# An Antibody Fv Against a Ureidoglycine Aminohydrolase Cupin Domain, Edit by Edit

The target is a cupin domain-containing protein annotated as (S)-ureidoglycine aminohydrolase, from an unclassified member of the Spirochaetota. The binder is an antibody Fv with a heavy chain (HC) and a light chain (LC).

Target sequence: MDRISVEKLNRGEREVKGIDTWDIWEKEPSEFDWSYVDEEHCYIIEGLARIETADGTVEIKKGDYVVFPVGLKCKWKVIKRIKKYFRFE

Starting design, HC then LC: VH: EVQLVESGGGLVQPGGSLRLSCVASGFDKGKSETNWVRQAPGKGLEWLSYIMGIRNDTYYADSVKGRFTISRDNAKNSMYLQMNSLRAEDTAVYYCVRYRVTLRIDGSLDQEASWGQGTLVTVSS VL: DIVMTQSPLSLPVTPGEPASISCRSSQSLLSNGYNSLDWYLQKPGQSPQLLIYLASNRASGVPDRFSGSGSGTDFTLKISRVEAEDVGVYYCMQDLLPETFGQGTRLEIK

Here is the predicted structure of the unmutated complex.
């Protein structure tokens, strides 16, 4: 099973991926369960969240490039209002 | 070649507001990241903010978050920095910076950076 | 924030001699095979200009006496033979957001 991937992107990488053309999602502080039927790629524009999985908890925040693998079941804990670019693969 | 010209600097009292403009020439539309960077007298460079793509999503350094707002008008090839609640430590030359990334045919990246000549902001009683 | 630390802060050099400037980051700048570190030169009275991007690529118009190297957290800018026009302040910068600059290295002719 693949795990959540968190990394940074430099200027060239952001331009080549075209992240500014992706859809936007926003969420106020809250908790909810989620299951990924498709792989999600996202770039965190603002905020802070903790994602609880069977393998542990992952923190995601402003400036992170995050990949959620297909089949992942998790609990999202939005700590600070989050805004992200996203697309499904 | 892209040329950048900042304007709007001047003397302002603490607590005041000022709006900086950056106009690009040299016919460069599209996928440029545009940034504001400042340099206090005799000091080093400090990144302040950037605006991403044509969607106008923004990032700010902690030192200016909540006080400064970056914006862009792509039709006018212009970028702006609205500065509110100015403090003495905001005294600096303010530069706009535009980056251009080109994906070459062989898949490698070519990067260029253009800096304006700067505009001086002085915050003093 | 990623802290960028340059050394030396002042670098007097005899014309024709080599020069070397170090930049160290508080976190790795390696991102998908790229070392996300740029070098800038600010000549007296001028705006900064890009010298090196992605650690080792010379920007357009930059003489080949300038070279960059390093990976991860340790980076070096080298000038193989310093000329009078090379005087100024050299900055390293990382662009993994938020962007941060080193403190600068003042290169002077002695």
């Amino acid at each position: 099973m693949d795990r959540i991937s968190v990394e940074k992107l430099n200027r060239g990488e952001r331009e080549v991926k075209g992240i500014d053309t992706w859809d936007i999602w926003e969420k106020e502080p809250s908790e909810f369960d989620w299951s990924y039927v498709d792989e999600e790629h996202c770039y965190i524009i603002e905020g802070l969240a903790r994602i609880e999985t069977a393998d542990g908890t992952v923190e995601i925040k402003k400036g992170d490039y995050v990949v959620f693998p297909v089949g992942l079941k998790c609990k999202w804990k939005v700590i600070k209002r989050i805004k992200k670019y996203f697309r499904f693969e | 070649e892209v040329q950048l010209v900042e304007s709007g600097g001047g003397l302002v009292q603490p607590g005041g507001s000022l709006r900086l403009s950056c106009v690009a020439s040299g016919f460069d539309k599209g996928k440029s990241e545009t940034n504001w960077v400042r340099q206090a007298p005799g000091k080093g460079l400090e990144w302040l903010s950037y605006i991403m793509g044509i969607r106008n999503d923004t990032y700010y350094a902690d030192s200016v978050k909540g006080r400064f707002t970056i914006s862009r008008d792509n039709a006018k090839n212009s970028m702006y920095l609205q500065m509110n609640s100015l403090r003495a430590e905001d005294t600096a030359v303010y530069y706009c910076v535009r980056y251009r990334v080109t994906l070459r045919i062989d898949g490698s990246l070519d990067q260029e950076a253009s800096w304006g000549q700067g505009t001086l902001v002085t915050v003093s009683s | 924030d990623i802290v960028m630390t340059q050394s030396p802060l002042s670098l007097p050099v005899t014309p024709g001699e080599p020069a070397s400037i170090s930049c160290r980051s508080s976190q790795s700048l390696l991102s998908n095979g790229y070392n996300s570190l740029d070098w800038y030169l600010q000549k007296p009275g001028q705006s900064p200009q890009l010298l090196i991007y992605l650690a080792s690529n010379r920007a357009s118009g930059v003489p080949d006496r300038f070279s960059g190297s390093g990976s991860g957290t340790d980076f070096t800018l080298k000038i193989s033979r310093v000329e009078a026009e090379d005087v100024g302040v050299y900055y390293c910068m990382q662009d993994l957001l938020p962007e941060t600059f080193g403190q600068g290295t003042r290169l002077e002719i002695k």

Residues are numbered sequentially along each chain as shown, not by an antibody scheme. Every structure, contact and outcome below is computed with a structure prediction model, not measured, and whether any of these designs really binds is unknown.

The site on the target mixes charge with greasy patches. Its helical residues run from R11 to V16 and from I19 to T21. Beside them lie strand residues, including I24, Y43 to E46, K83 and Y85, and loop residues K8 to N10, W22 and K62. Positive charge comes from K8, R11, R14, K62 and K83, and negative charge from E7, E13, E15, D20, D23 and E46. In the starting design, all three HC CDRs touch this surface, along with CDR-L1 and CDR-L3. Each mutant below is compared with the current lead, which at first is the starting design.

## HC M52→R

HC M52 sits in CDR-H2. What happens when this greasy side chain becomes a positively charged one?

Result: Predicted binding is stronger, and the mutant becomes the current lead. M52 packs on target I19 and D20. R52 instead forms a salt bridge with target E15, although it also lies near the like charge of R14. Elsewhere, the backbone of HC T58 gains an H-bond to K62, while HC D57 loses its salt bridge with K83. The new charge pairing with E15 probably outweighs the greasy contact given up.

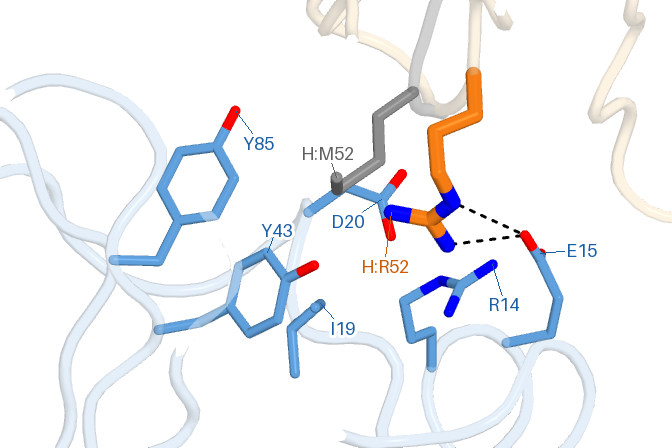
HC M52→R, with the old side chain in gray, the new one in orange and target residues R14, E15, I19, D20, Y43 and Y85 in blue. Here and below, any dashes link polar atoms that lie close in one sampled model; the text counts only contacts that most of the models share.

## HC Y59→D, HC L109→F and LC L96→W

These three edits fall in CDR-H2, CDR-H3 and CDR-L3. What do they do together?

Result: Predicted binding is stronger, and all three edits are carried forward. HC Y59 packs on target K62, and D59 forms a salt bridge with it. HC L109 packs on G12 alone, while F109 reaches G12, E13 and V16. LC W96 keeps L96's contact with K8 but gives up L9 and N10. Nearby, LC L54 now packs on N10, and LC L97 on Y43 and G63. There are losses too: HC E33 no longer packs on R11 or pairs with R14, and the HC I54 backbone drops its H-bond to D20. The opposite charge at 59 and the larger aromatic at 109 plausibly help, but nothing here separates the three edits.

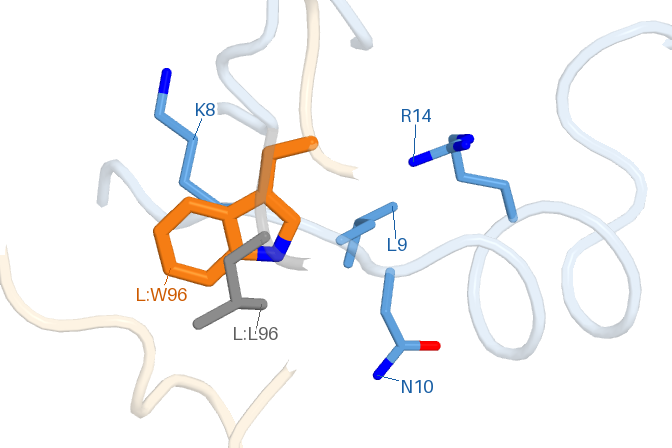
LC L96→W, with target residues K8, L9, N10 and R14.

## HC I54→K

HC I54 is another CDR-H2 residue. Does a long, positively charged side chain serve better here?

Result: Predicted binding is essentially unchanged, and the current lead stays as it is. I54 makes only marginal contact with target D20, and K54 does little more against D20 and T21. The surroundings shift in both directions: HC R55 gains a salt bridge with D23, while HC D57 loses its H-bond to Y85 and LC S36 its H-bond to N10. The new lysine forms no salt bridge with D20, which may be why its charge buys nothing.

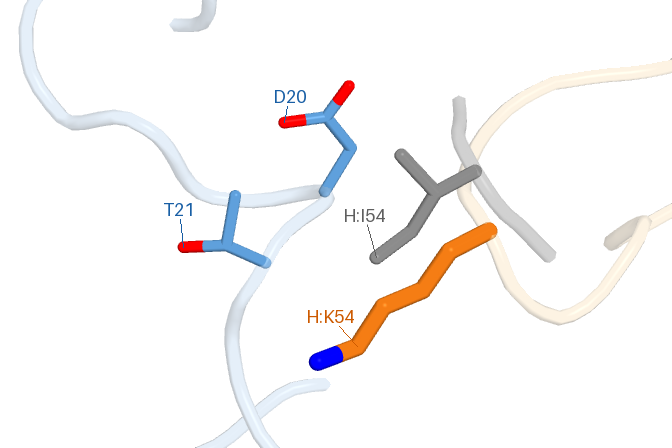
HC I54→K, with target residues D20 and T21.

## LC S31→H

LC S31 lies in CDR-L1. Can a larger, ring-bearing side chain replace this small polar one?

Result: Predicted binding is much weaker, and the edit is dropped. The S31 side chain H-bonds to the backbone of target K8. With H31, the model no longer places the binder with any confidence, so no replacement contact can be read. Histidine is much bulkier than serine, and the likely inference is that this spot has little room for it.

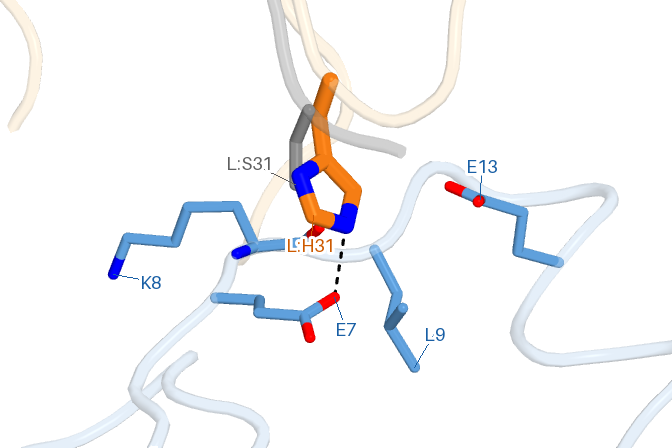
LC S31→H, with target residues E7, K8, L9 and E13.

## HC Y99→A, HC L103→Q and LC S31→Y

Two of these edits are in CDR-H3, and the third returns to CDR-L1. How does the triple mutant fare?

Result: Predicted binding is much weaker, and the current lead is kept. In that lead, HC Y99 packs on target R11, HC L103 packs on V16, and LC S31 H-bonds to the backbone of K8. The mutant has no reliably predicted pose, so the fate of each contact is unknown. Trimming an aromatic, putting a polar group against a valine and adding bulk at LC 31 could each do harm. The group doesn't show which matters most, though LC 31 also tolerates histidine badly on its own.

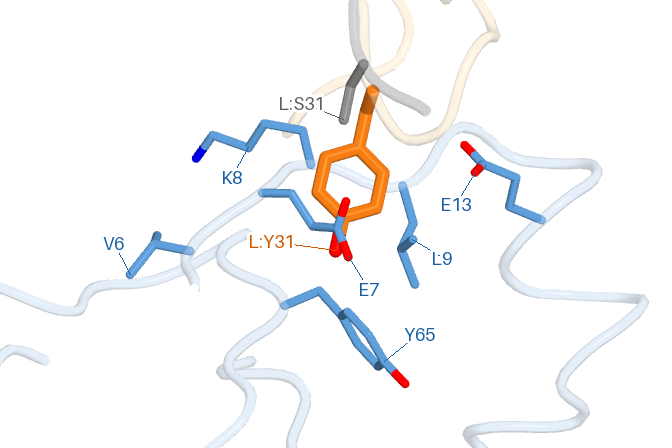
LC S31→Y, the variant laid onto the earlier design's pose, with target residues V6, E7, K8, L9, E13 and Y65.

## HC G53→A

HC G53 sits in CDR-H2, next to R52. What does a single added methyl group do?

Result: Predicted binding is stronger, and A53 joins the current lead. G53 only grazes target D20, whereas A53 packs on it. The neighbors settle in as well: HC R52 gains a salt bridge with D20, HC I54 packs on D20, and HC R55 packs on Y85. A small methyl probably adds contact without crowding the loop.

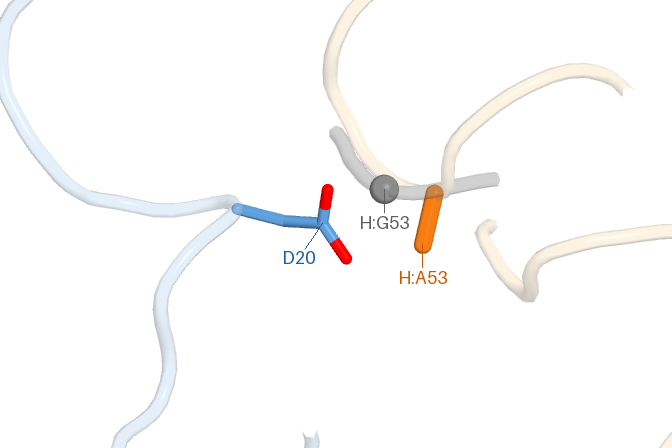
HC G53→A, with target residue D20.

## HC N35→L

HC N35 is in CDR-H1. Is a greasy side chain of similar size an improvement?

Result: Predicted binding is weaker, so N35 stays. N35 makes slight contact with target R11, and L35 has no steady contact at all. HC R52 gains packing and an H-bond with Y85 and moves away from R14, but HC R55 stops packing on Y85 and HC D57 stops packing on K83. A nonpolar side chain has little to offer a charged arginine, which may explain part of the drop.

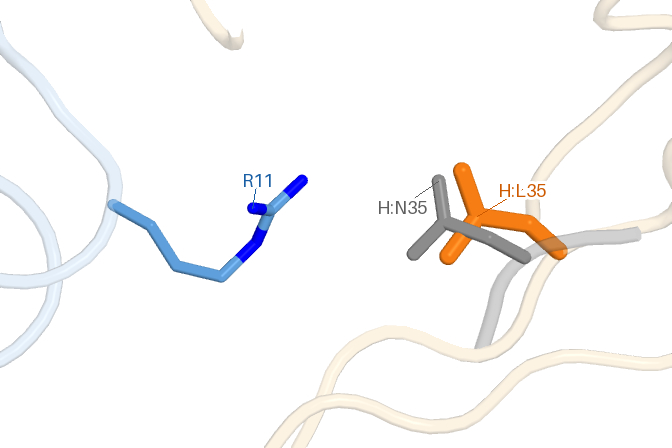
HC N35→L, with target residue R11.

## HC D57→Y

HC D57 is a negatively charged CDR-H2 residue. Can a large aromatic take its place?

Result: Predicted binding is weaker, and the edit is not kept. D57 packs on target I45, K83 and Y85, forms a salt bridge with K83 and H-bonds to Y85. Y57 still packs on I45 and K83 and its side chain H-bonds to the backbone of I45, but the salt bridge and both contacts with Y85 are gone. Elsewhere, HC R55 leaves Y85, LC L97 leaves G63, and HC E33 comes near the like charge of E15. Losing the negative charge opposite K83 is the likeliest reason.

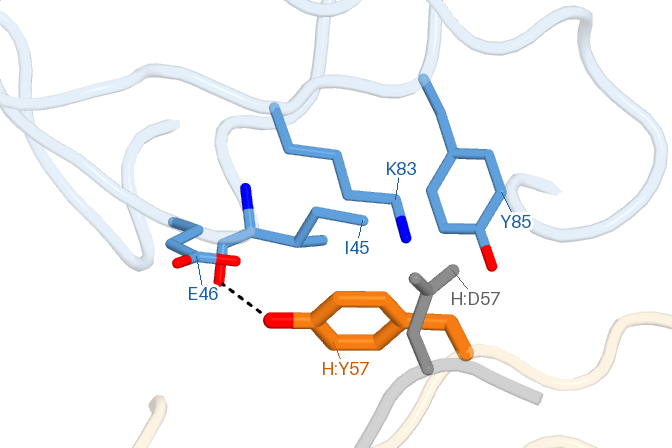
HC D57→Y, with target residues I45, E46, K83 and Y85.

## HC N35→R

This edit revisits CDR-H1 position 35. Does a positive charge work there?

Result: Predicted binding is weaker, and the current lead still carries N35. The asparagine's light touch on target R11 gives way to an arginine facing both R11 and R14, all of like charge. HC E33 also loses its salt bridge with R11, and HC R55 its packing on Y85. HC R52 gains contacts with Y85 and leaves R14, and HC R55 gains an H-bond to the backbone of T21, without rescuing the mutant. Repulsion between positive charges is a reasonable explanation.

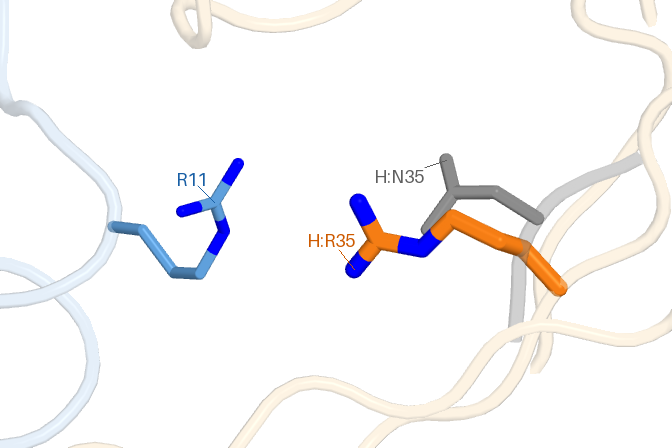
HC N35→R, with target residue R11.

## HC T58→S, HC I105→S and HC Q111→F

One edit is in CDR-H2 and two are in CDR-H3. What is their combined effect?

Result: Predicted binding is stronger, and the triple mutant becomes the current lead. HC T58 has no steady contact, while the S58 backbone H-bonds to target K83. Position 105 stays clear of the target before and after. Q111 only skims G12, but F111 packs on R11 and G12. HC Y50 gains an H-bond to Y85, and the R52 side chain gains H-bonds to the backbones of I19 and D20 while leaving R14. In exchange, HC I54 stops packing on D20, and HC R55 loses its H-bond to the W22 backbone. The broad aromatic face of F111 may account for some of the gain, but the edits are not tested apart.

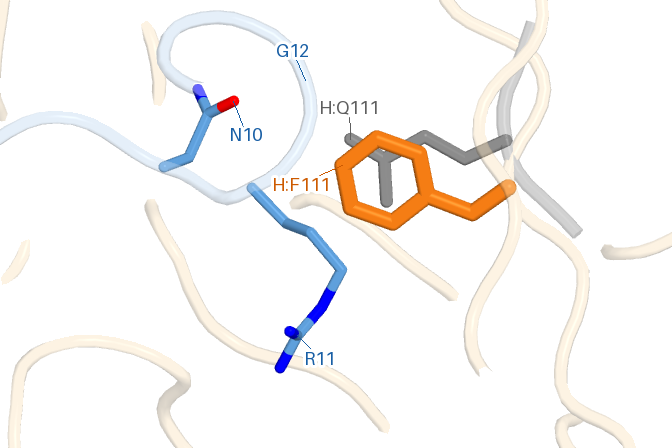
HC Q111→F, with target residues N10, R11 and G12.

## HC K29→I

HC K29 is in CDR-H1. Does swapping its charge for a greasy side chain matter?

Result: Predicted binding holds level, and the current lead keeps K29. Neither K29 nor I29 steadily touches the target. Contacts reshuffle elsewhere: HC R52 packs on I45 but loses its H-bonds to the I19 and D20 backbones, HC Y50 loses its H-bond to Y85, HC I54 packs on D20, and HC R55 H-bonds to the W22 backbone. A residue this far from the target probably has little direct say.

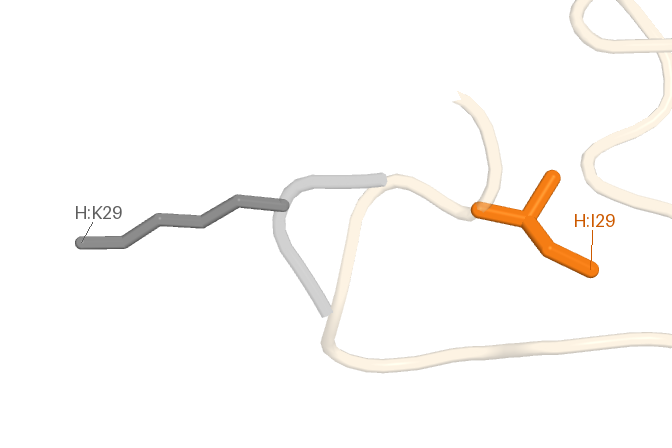
HC K29→I, with the old binder laid onto the new pose and no target residue close enough to be drawn.

## HC V101→L

HC V101 is in CDR-H3. Does one more carbon in a greasy side chain help?

Result: Predicted binding is much weaker, and V101 remains. The valine packs on target R11, G12 and E15. With leucine, the model finds no trustworthy placement, so the new contacts can't be described. Since both side chains are greasy, size is the likelier problem: the space here seems too tight for leucine.

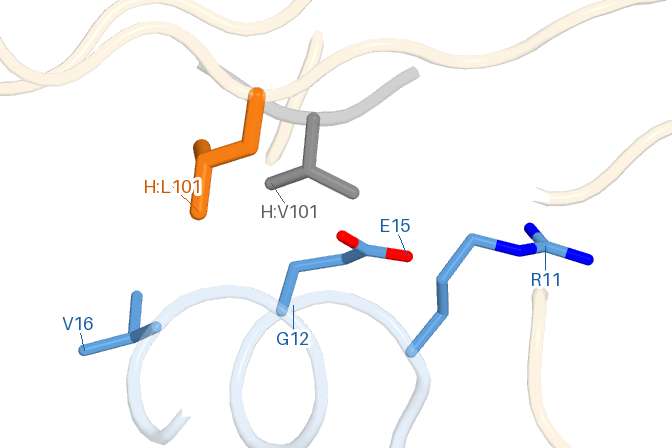
HC V101→L, with target residues R11, G12, E15 and V16.

## LC S36→A

LC S36 is in CDR-L1. Does its hydroxyl group earn its place?

Result: Predicted binding is about the same, and the current lead keeps S36. Serine and alanine alike make only faint contact with target N10. In this pose, the hydroxyl appears to contribute little.

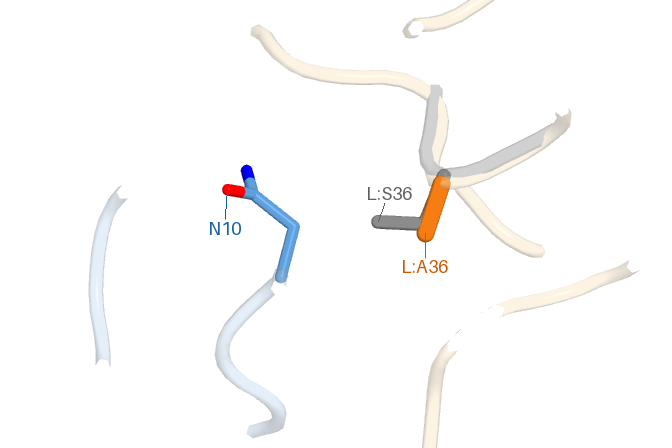
LC S36→A, with target residue N10.

## HC K29→I, HC I54→K and HC R100→D

This mutant combines edits in CDR-H1, CDR-H2 and CDR-H3, one of which reverses a charge. What changes?

Result: Predicted binding doesn't move appreciably, and none of the edits is adopted. Positions 29 and 100 have no steady target contact with either residue. At 54, the isoleucine's backbone H-bond to target D20 is replaced by lysine packing on T21, while HC A53 packs on D20. That modest trade, with the other two positions out of reach, fits a flat outcome.

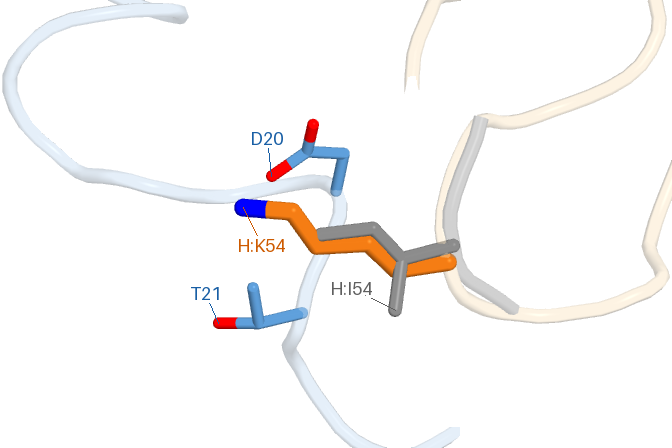
HC I54→K, with target residues D20 and T21.

## LC L97→N

LC L97 is in CDR-L3. Can a polar side chain stand in for this greasy one?

Result: Predicted binding is much weaker, and L97 stays. The leucine packs on target I45 and K62, while N97 only brushes Y43, I45 and K62. HC Y50 loses its H-bond to Y85, and HC R52 trades its H-bonds to the I19 and D20 backbones for one to Y85, ending up near R14 again. HC R55 gains an H-bond to the D20 backbone. The main cost is probably the greasy contact that polar asparagine fails to replace.

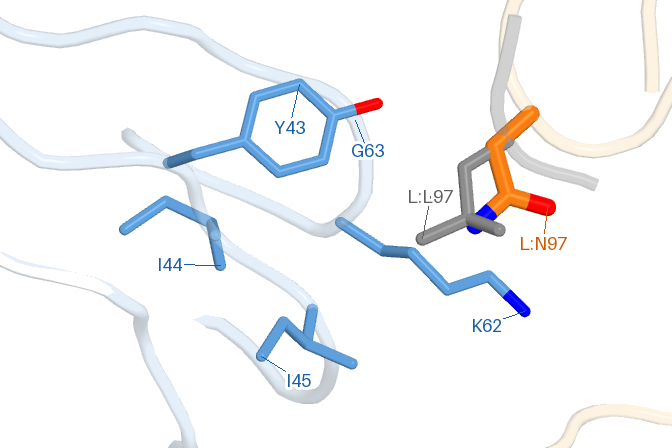
LC L97→N, with target residues Y43, I44, I45, K62 and G63.

## The best design

The best design overall is the mutant that gained HC S58, S105 and F111. It also carries HC R52, A53, D59 and F109, and LC W96. Its predicted binding is much stronger than that of the starting design.

Final design, HC then LC: VH: EVQLVESGGGLVQPGGSLRLSCVASGFDKGKSETNWVRQAPGKGLEWLSYIRAIRNDSDYADSVKGRFTISRDNAKNSMYLQMNSLRAEDTAVYYCVRYRVTLRSDGSFDFEASWGQGTLVTVSS VL: DIVMTQSPLSLPVTPGEPASISCRSSQSLLSNGYNSLDWYLQKPGQSPQLLIYLASNRASGVPDRFSGSGSGTDFTLKISRVEAEDVGVYYCMQDWLPETFGQGTRLEIK

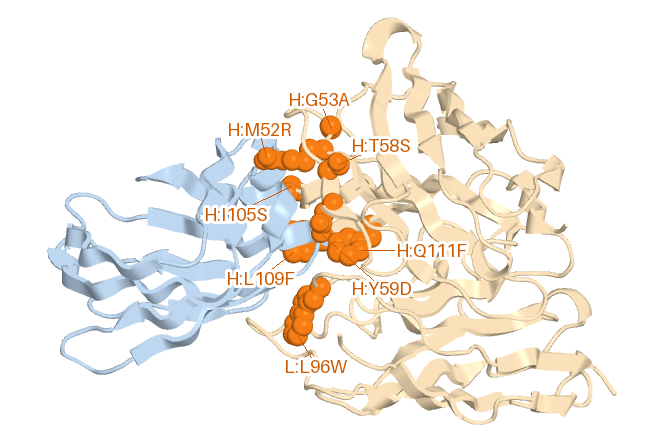
The whole final complex, with the target in pale blue, the binder in pale orange and the side chains that differ from the start shown as orange spheres.

## What this target wants from a binder

The predictions favor a CDR-H2 that answers the target's charges. Arginine at HC 52 suits the acidic stretch around E15 and D20, a small alanine at HC 53 fits beside D20, and aspartate at HC 57 should stay opposite K83. Aspartate at HC 59 arrives within a winning group, so its own value is unproven. In the final pose it packs on I45 and lies near E46, no longer paired with K62.

In CDR-H3, the predictions favor compact valine at HC 101 against R11, G12 and E15. Phenylalanines at HC 109 and 111 add aromatic contact along the helix, though each is tested only alongside other edits. Y99 and L103 are best left alone, with the same caution.

On the light chain, the predictions favor small, polar serine at position 31 and greasy leucine at 97. Tryptophan at 96 is acceptable within its group, but its separate effect is unknown.

What to avoid follows from the losses: bulk at LC 31 or HC 101, a polar side chain at LC 97, loss of the negative charge at HC 57, and either leucine or arginine at HC 35. HC 29, HC 54 and LC 36 tolerate the changes tried, as HC 100 seems to within its group, so the predictions offer little reason to spend effort there.